User: The target is a lipoprotein from Acidicapsa: MSGCPEMTFEGLSAEKYASLLDAAQAQGLQLTGDAGSTSYQGMDFTWNYDQASGTLTIHCAEKPFFVPCNMIEQKIRALLG

The starting antibody Fv, numbered sequentially along each chain, is: VH: EVQLVESGGGLVQPGGSLRLSCAASEFSLNNDILSWVRQAPGKGLEWVSVINNDGKKFYADSVKGRFTISRDNSKNTLYLQMNSLRAEDTGVYYCARDTLFTYAYWGQGTLVTVSS VL: DIQMTQSPSSLSASVGDRVTITCQASQDIRKTLNWYQQKPGKAPKLLIFDTSKLQTGVPSRFSASGSGTDFTFTISSLQPEDIATYYCHQFRSRSITFGQGTRLEIK

Backbone model:
């Protein structure tokens, strides 16, 4: 088991989600659209943003062994502002 | 500016002990992954140890059982306790900050010499 | 255990030359590879992360590419200040290793 439990973020307006995408792209992540998959620094992510509910789910399916899941979550929360 | 400053290096005999410190300024250590990386004279870089933000620790096989990484968040300082030192442990020891395995911040290094 | 082999171990080139350094991993590391520059007496400096992404402030003459086991680092037009030793660095899984380094000199 090399991944993390799925993370759920609620209350994300379309404007806030667009800001998240901009912040992620500034870090070198290639994110487009409301759902997809990408890899970054040894981590494999999938995500889905449901604009109607304002819900973003993110799943890190693979990561380097010594990267803790709570650090990944903290970094995502920092991008959300 | 973000700074990492190592200290505690010196000359020690084989079998001896030494504690290295890495003091951070302009950021809190408790939110990042911290590493020690060493470099023997005239040689390449060698990863030594890493501690993550939840306190889990990992070591290179060459130092496992002899070295202990730790941090004191109240002093914003990373430590490396080195026991049972050997001549091959001689080198410059750097602390490095890695927000996700990208060593973007390095200290200046502190020299450890293990010699009889 | 993942071994990183850099080639060449040293090279000399003239100002303005294109310089290419390679790293080969003993196992697939996908894109978990960084490149560092180290000048004598100084700490290493991150140049490229995640195989090909330039760190902020790094001149555009530096570039890199690769995936899996074969990685390439390039200086498109060598400058005098590029004299240094260059290291690749991988961190796939529990195996964290650097290449042995490539010493670059101006002839």
């Amino acid at each position: 088991m090399s991944g993390c439990p799925e993370m759920t973020f609620e209350g994300l307006s379309a404007e806030k989600y667009a800001s998240l995408l901009d912040a992620a792209q500034a870090q070198g992540l290639q994110l487009t659209g409301d759902a997809g998959s990408t890899s970054y620094q040894g981590m494999d992510f999938t995500w889905n943003y449901d604009q109607a509910s304002g819900t973003l789910t993110i799943h890190c399916a693979e990561k380097p062994f010594f990267v803790p899941c709570n650090m990944i979550e903290q970094k995502i929360r920092a991008l959300l502002g | 500016e973000v700074q990492l400053v190592e200290s505690g290096g010196g000359l020690v005999q084989p079998g001896g002990s030494l504690r290295l410190s890495c003091a951070a300024s302009e950021f809190s250590l408790n939110n990042d992954i911290l590493s020690w990386v060493r470099q023997a004279p005239g040689k390449g870089l060698e990863w030594v140890s890493v501690i993550n933000n939840d306190g889990k620790k990992f070591y290179a096989d060459s130092v496992k059982g002899r070295f202990t990484i730790s941090r004191d968040n109240s002093k914003n300082t990373l430590y490396l306790q080195m026991n049972s030192l050997r001549a091959e442990d001689t080198g410059v020891y750097y602390c490095a900050r890695d927000t996700l395995f990208t060593y973007a911040y390095w200290g200046q290094g502190t020299l450890v010499t293990v010699s009889s | 255990d993942i071994q990183m082999t850099q080639s060449p171990s040293s090279l000399s080139a003239s100002v303005g030359d294109r310089v290419t350094i390679t790293c080969q991993a003993s196992q697939d590391i996908r894109k978990t590879l960084n490149w560092y520059q180290q000048k004598p007496g100084k700490a290493p400096k991150l140049l490229i992360f995640d195989t090909s992404k330039l760190q902020t402030g790094v001149p555009s003459r530096f570039s890199a590419s690769g995936s899996g086991t074969d990685f390439t680092f390039t200086i498109s037009s060598l400058q005098p200040e590029d004299i240094a030793t260059y290291y690749c660095h991988q961190f796939r899984s529990r195996s964290i290793t650097f290449g042995q380094g490539t010493r670059l000199e101006i002839k």

Reply: All structures and binding outcomes here are predictions from modeled interfaces, not measurements.

User: I might order heavy aspartate 98 to glutamate with heavy leucine 100 to tyrosine. The aspartate has no steady contact; the leucine meets target Met43. Is binding better or worse?

Reply: Neither; predicted binding is about the same, so the starting design remains the parent. Glutamate reaches target Phe66, while tyrosine trades Met43 for hydrogen bonds to Gln27 and Gln41, perhaps an even exchange.

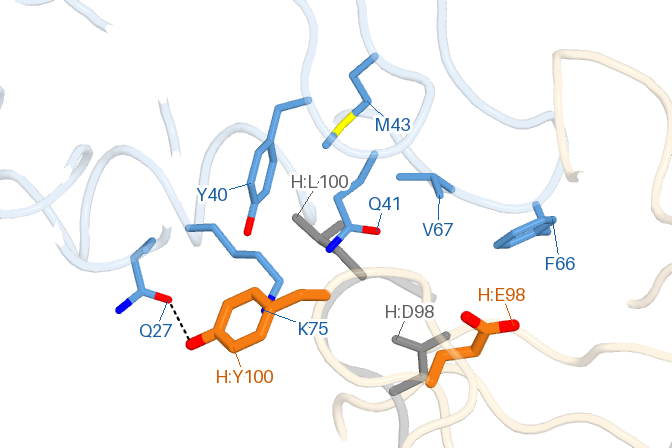
Heavy Glu98 and Tyr100 near target Gln27, Gln41 and Phe66, with old side chains gray, new ones orange and the target blue. Only one of the repeated predictions is pictured each time, with dashes for its possible hydrogen bonds; only those that persist from model to model count as bonds in the text.

User: Heavy Thr99 grazes target Met71; heavy Phe101 contacts target Phe66 and Val67. After threonine 99 to isoleucine and phenylalanine 101 to leucine, how is binding?

Reply: Predicted to be much as before, so the parent stays. Isoleucine finds no steady partner, and leucine adds target Gln41, Met43 and Pro64 without evident benefit.

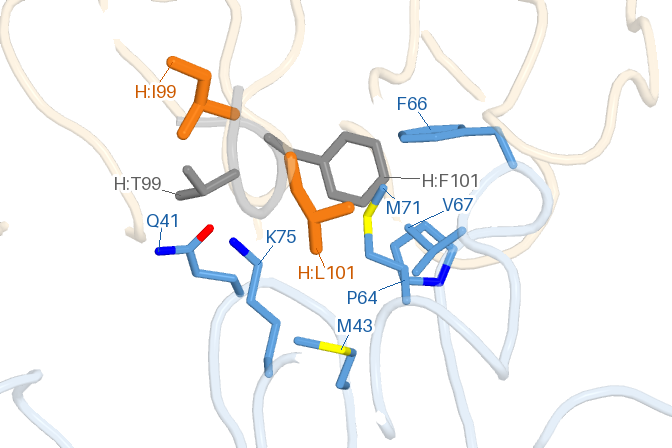
Heavy Ile99 and Leu101 near target Phe66, Val67 and Met71.

User: Do heavy isoleucine 33 to tyrosine, asparagine 53 to leucine and leucine 100 to glutamine cost us binding? The originals respectively contact target Val67 and Met71, skim the Pro68 region, and touch Met43.

Reply: Yes, the predicted loss is large. No reliable pose emerges, so contacts cannot explain it.

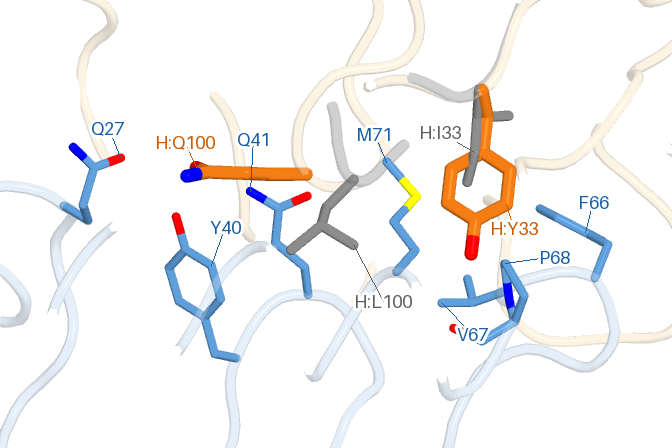
Heavy Tyr33 and Gln100, overlaid on the parent's pose, near target Gln41, Val67 and Met71.

User: Is heavy aspartate 54 to tyrosine, heavy phenylalanine 58 to leucine and light aspartate 50 to tyrosine worth ordering? The originals respectively graze target Pro68 and Asn70, contact Phe65 and Phe66, and hydrogen-bond to Gln41's backbone.

Reply: No, predicted binding drops sharply. The variant cannot be placed confidently, leaving the cause unclear.

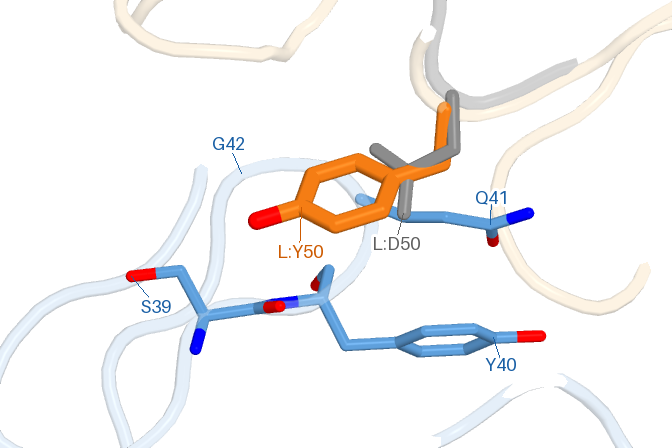
Light Tyr50 near target Tyr40 and Gln41.

User: Heavy Asp98 lacks a steady partner; light Thr32 brushes target Gln41 and Gly42. After aspartate 98 to tyrosine and threonine 32 to alanine, how is binding?

Reply: Predicted to be better, making this the parent. Tyrosine lies against target Phe66 and Val67, plausibly covering hydrophobic surface, while alanine grazes Gly42. Light Arg92 gains a salt bridge to target Asp44, though light Arg30 loses its bridge to target Glu62. Neither mutation can be credited alone.

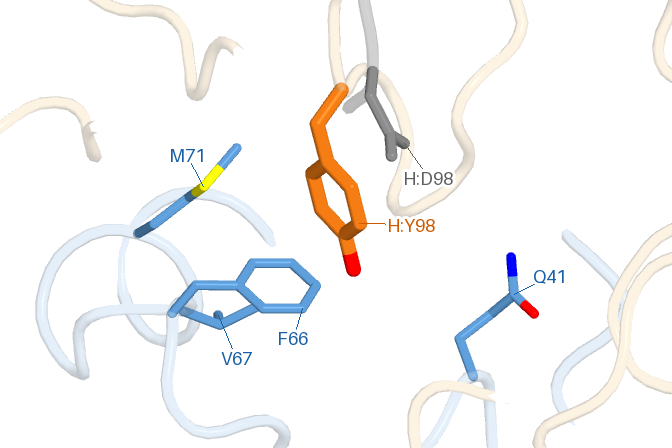
Heavy Tyr98 near target Phe66 and Val67.

User: Do heavy phenylalanine 58 to tyrosine, heavy tyrosine 98 to phenylalanine and light phenylalanine 91 to aspartate cost anything? All touch target Phe66, and the light residue also meets Gln41 and Gly42.

Reply: Yes, predicted binding falls. The heavy rings keep their contacts, but aspartate loses target Gln41 and Gly42, and light-chain hydrogen bonds disappear. Replacing a packed ring with a charge may be responsible.

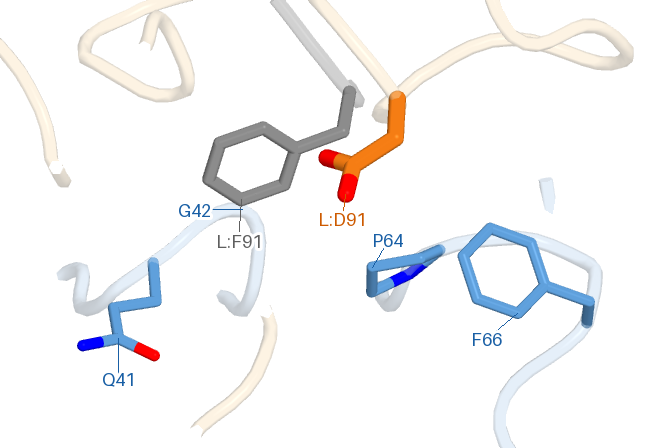
Light Asp91 near target Gln41, Gly42 and Phe66.

User: I'm considering heavy isoleucine 33 to valine with light alanine 32 to leucine. Isoleucine contacts target Phe66, Val67 and Met71; alanine grazes Gly42. Better or worse?

Reply: Far worse, by prediction. Valine loses target Val67, leucine presses against Gly42, and light-chain bonds to target Gln41 and Asp44 are lost. Lost packing and crowding could both contribute.

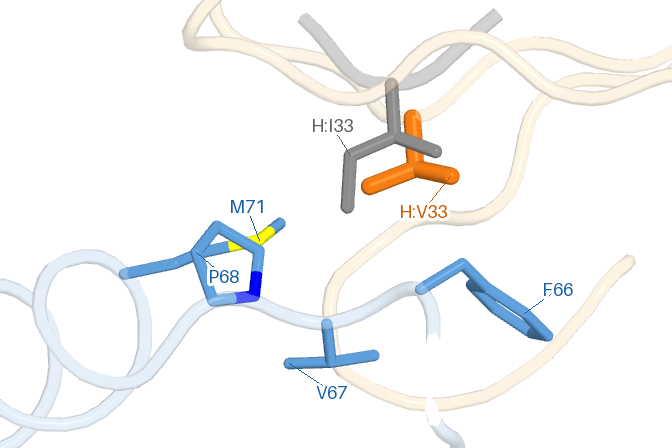
Heavy Val33 near target Phe66, Val67 and Met71.

User: Heavy Leu100 now skims target Gln41 and Lys75; light Ser93 hydrogen-bonds to target Glu62 and Phe65. After leucine 100 to aspartate and serine 93 to glycine, how is binding?

Reply: Expected to improve, and both mutations enter the parent. Aspartate forms a salt bridge with target Lys75, while glycine loses Glu62 but keeps the backbone bond to Phe65. Light Asn34 also bonds to target Gln41. The charge pairing plausibly helps, though it is not isolated.

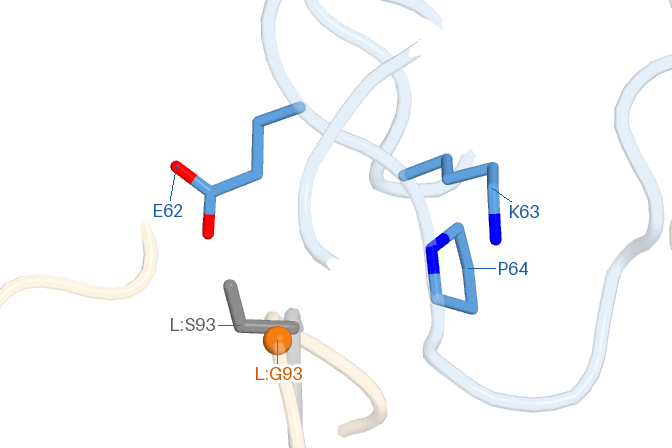
Light Gly93 near target Glu62, Lys63 and Pro64.

User: Do heavy asparagine 53 to aspartate and light phenylalanine 91 to leucine cost anything? Asparagine brushes target Pro68 and Asn70; phenylalanine contacts Gln41 and Gly42.

Reply: No, predicted binding holds, and the parent stays. Aspartate remains peripheral, and leucine keeps target Gln41, suggesting that a smaller hydrophobic residue suffices.

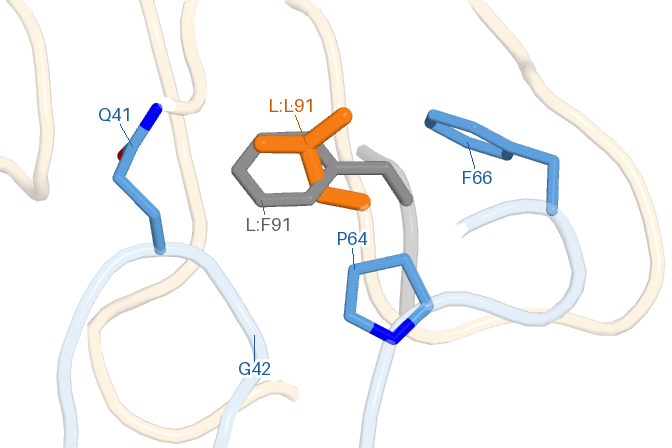
Light Leu91 near target Gln41 and Gly42.

User: Should I order heavy isoleucine 33 to leucine, heavy threonine 102 to alanine and light asparagine 34 to serine? Isoleucine touches target Phe66 through Pro68 and Met71; threonine grazes Gln41, and asparagine hydrogen-bonds to it.

Reply: Predicted binding is far worse. Leucine keeps its partners, but alanine and serine lose target Gln41, and heavy Tyr98 loses target Val67 and Met71. The missing bond and disturbed packing may both matter.

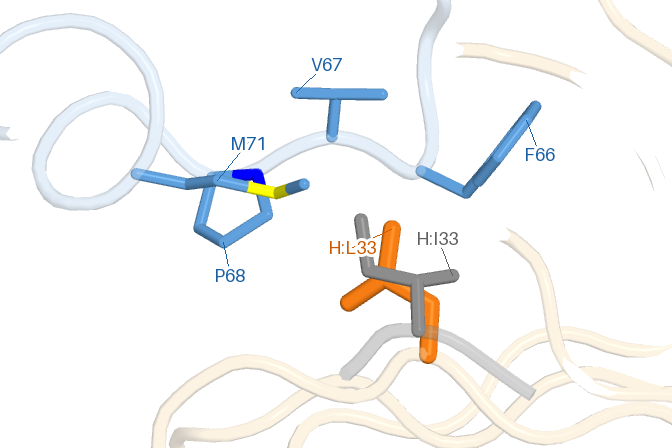
Heavy Leu33 near target Phe66, Val67 and Met71.

User: Heavy Phe58 contacts target Phe65 and Phe66; light Asp50 touches target Tyr40 and hydrogen-bonds with Gln41. After phenylalanine 58 to tryptophan and aspartate 50 to tyrosine, how is binding?

Reply: Predicted to be weaker. Tryptophan keeps both phenylalanines, while tyrosine bonds to the target backbone at Ser39 instead of Gln41. Other heavy-chain contacts vanish, perhaps because added bulk shifts the fit.

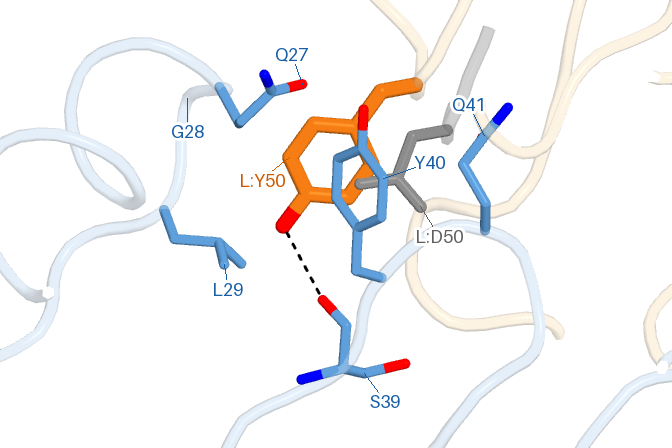
Light Tyr50 near target Gly28, Ser39 and Tyr40.

User: At those same contacts, does heavy phenylalanine 58 to tryptophan with light aspartate 50 to leucine cost anything?

Reply: Yes, modeled binding drops. Leucine touches target Gly28, Tyr40 and Gln41, but its side chain cannot hydrogen-bond. That loss, or the tryptophan both variants share, could be responsible.

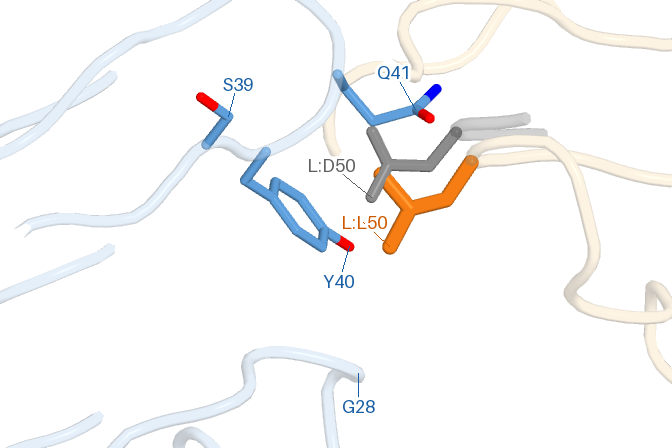
Light Leu50 near target Gly28, Tyr40 and Gln41.

User: I'm weighing heavy phenylalanine 58 to tyrosine, heavy tyrosine 103 to phenylalanine and light isoleucine 96 to threonine. All touch target Phe66; the first and third also touch Phe65. Better or worse?

Reply: Better; predicted binding improves, and this becomes the parent. Heavy Tyr58 keeps its packing and hydrogen-bonds to target Phe65's backbone. Heavy Phe103 retains target Phe66, and light Thr96 keeps only target Phe65. The new bond may help, but the same tyrosine lacks it in an earlier variant, so context probably matters.

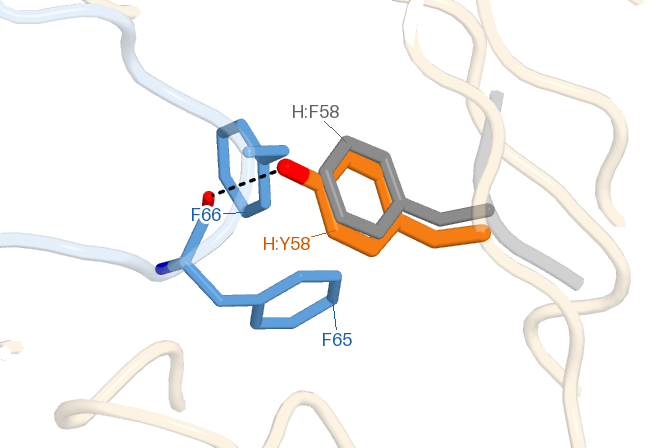
Heavy Tyr58 near target Phe65 and Phe66.

User: Light Ala32 grazes target Gly42; light Gly93 shares a backbone bond with target Phe65. After alanine 32 to arginine and glycine 93 to isoleucine, how is binding?

Reply: Predicted to be much weaker. Arginine forms salt bridges with target Asp44 and Glu62, and isoleucine touches Glu62, but hydrogen bonds to Phe65 and Gln41 disappear. Larger side chains may push these target loops out of position.

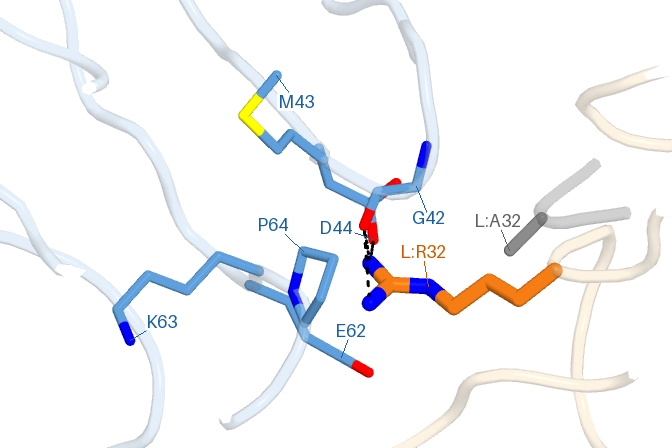
Light Arg32 near target Gly42, Asp44 and Glu62.

User: Do heavy valine 50 to leucine, heavy threonine 102 to arginine and light arginine 94 to serine cost anything? Valine contacts target Phe65 and Phe66; the others graze Gln41 and Phe65, respectively.

Reply: No, predicted binding holds, and the parent stays. Leucine keeps target Phe66, and the others remain marginal, which may explain the tolerance.

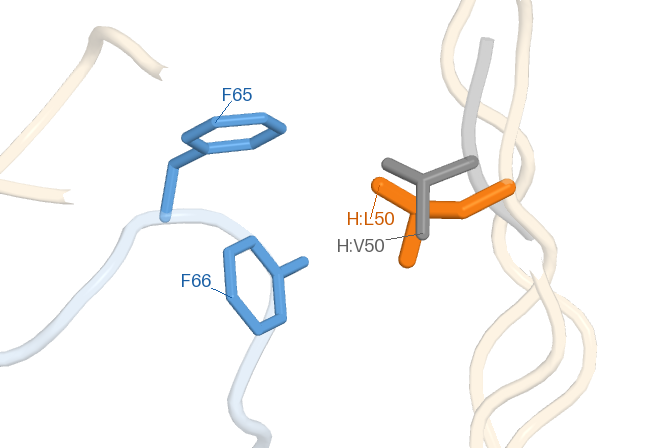
Heavy Leu50 near target Phe65 and Phe66.

User: Which design is best overall, and what does this target want?

Reply: This one, predicted to bind far better than the start: VH: EVQLVESGGGLVQPGGSLRLSCAASEFSLNNDILSWVRQAPGKGLEWVSVINNDGKKYYADSVKGRFTISRDNSKNTLYLQMNSLRAEDTGVYYCARYTDFTFAYWGQGTLVTVSS VL: DIQMTQSPSSLSASVGDRVTITCQASQDIRKALNWYQQKPGKAPKLLIFDTSKLQTGVPSRFSASGSGTDFTFTISSLQPEDIATYYCHQFRGRSTTFGQGTRLEIK

It carries heavy Tyr58, Tyr98, Asp100 and Phe103, with light Ala32, Gly93 and Thr96.

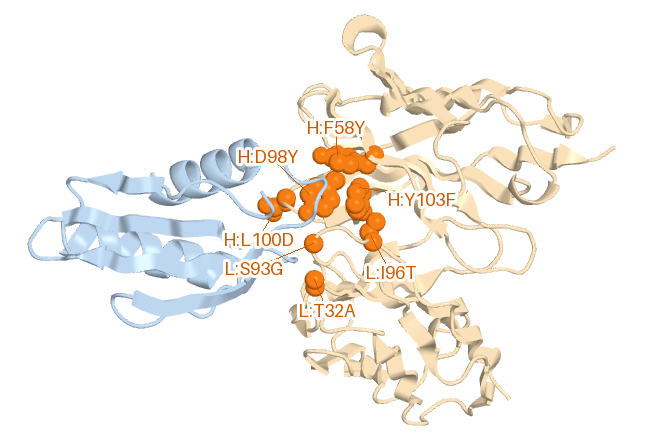
The final complex, with the target pale blue, the binder pale orange and mutated side chains as orange spheres.

The predictions favor aromatic residues at heavy 58, 98, 101 and 103, plus heavy Ile33, around target Phe65, Phe66, Val67 and Met71. They favor complementary charges, with heavy Asp100 facing target Lys75 and light Arg30 and Arg92 facing target Asp44. Target Gln41 suits hydrogen bonds from light Asn34 and Asp50, alongside a hydrophobic light 91.

They disfavor bulk at light 32 and 93, tryptophan at heavy 58, aspartate at light 91, and replacing heavy Ile33 or light Asp50, although each warning rests on combined mutations.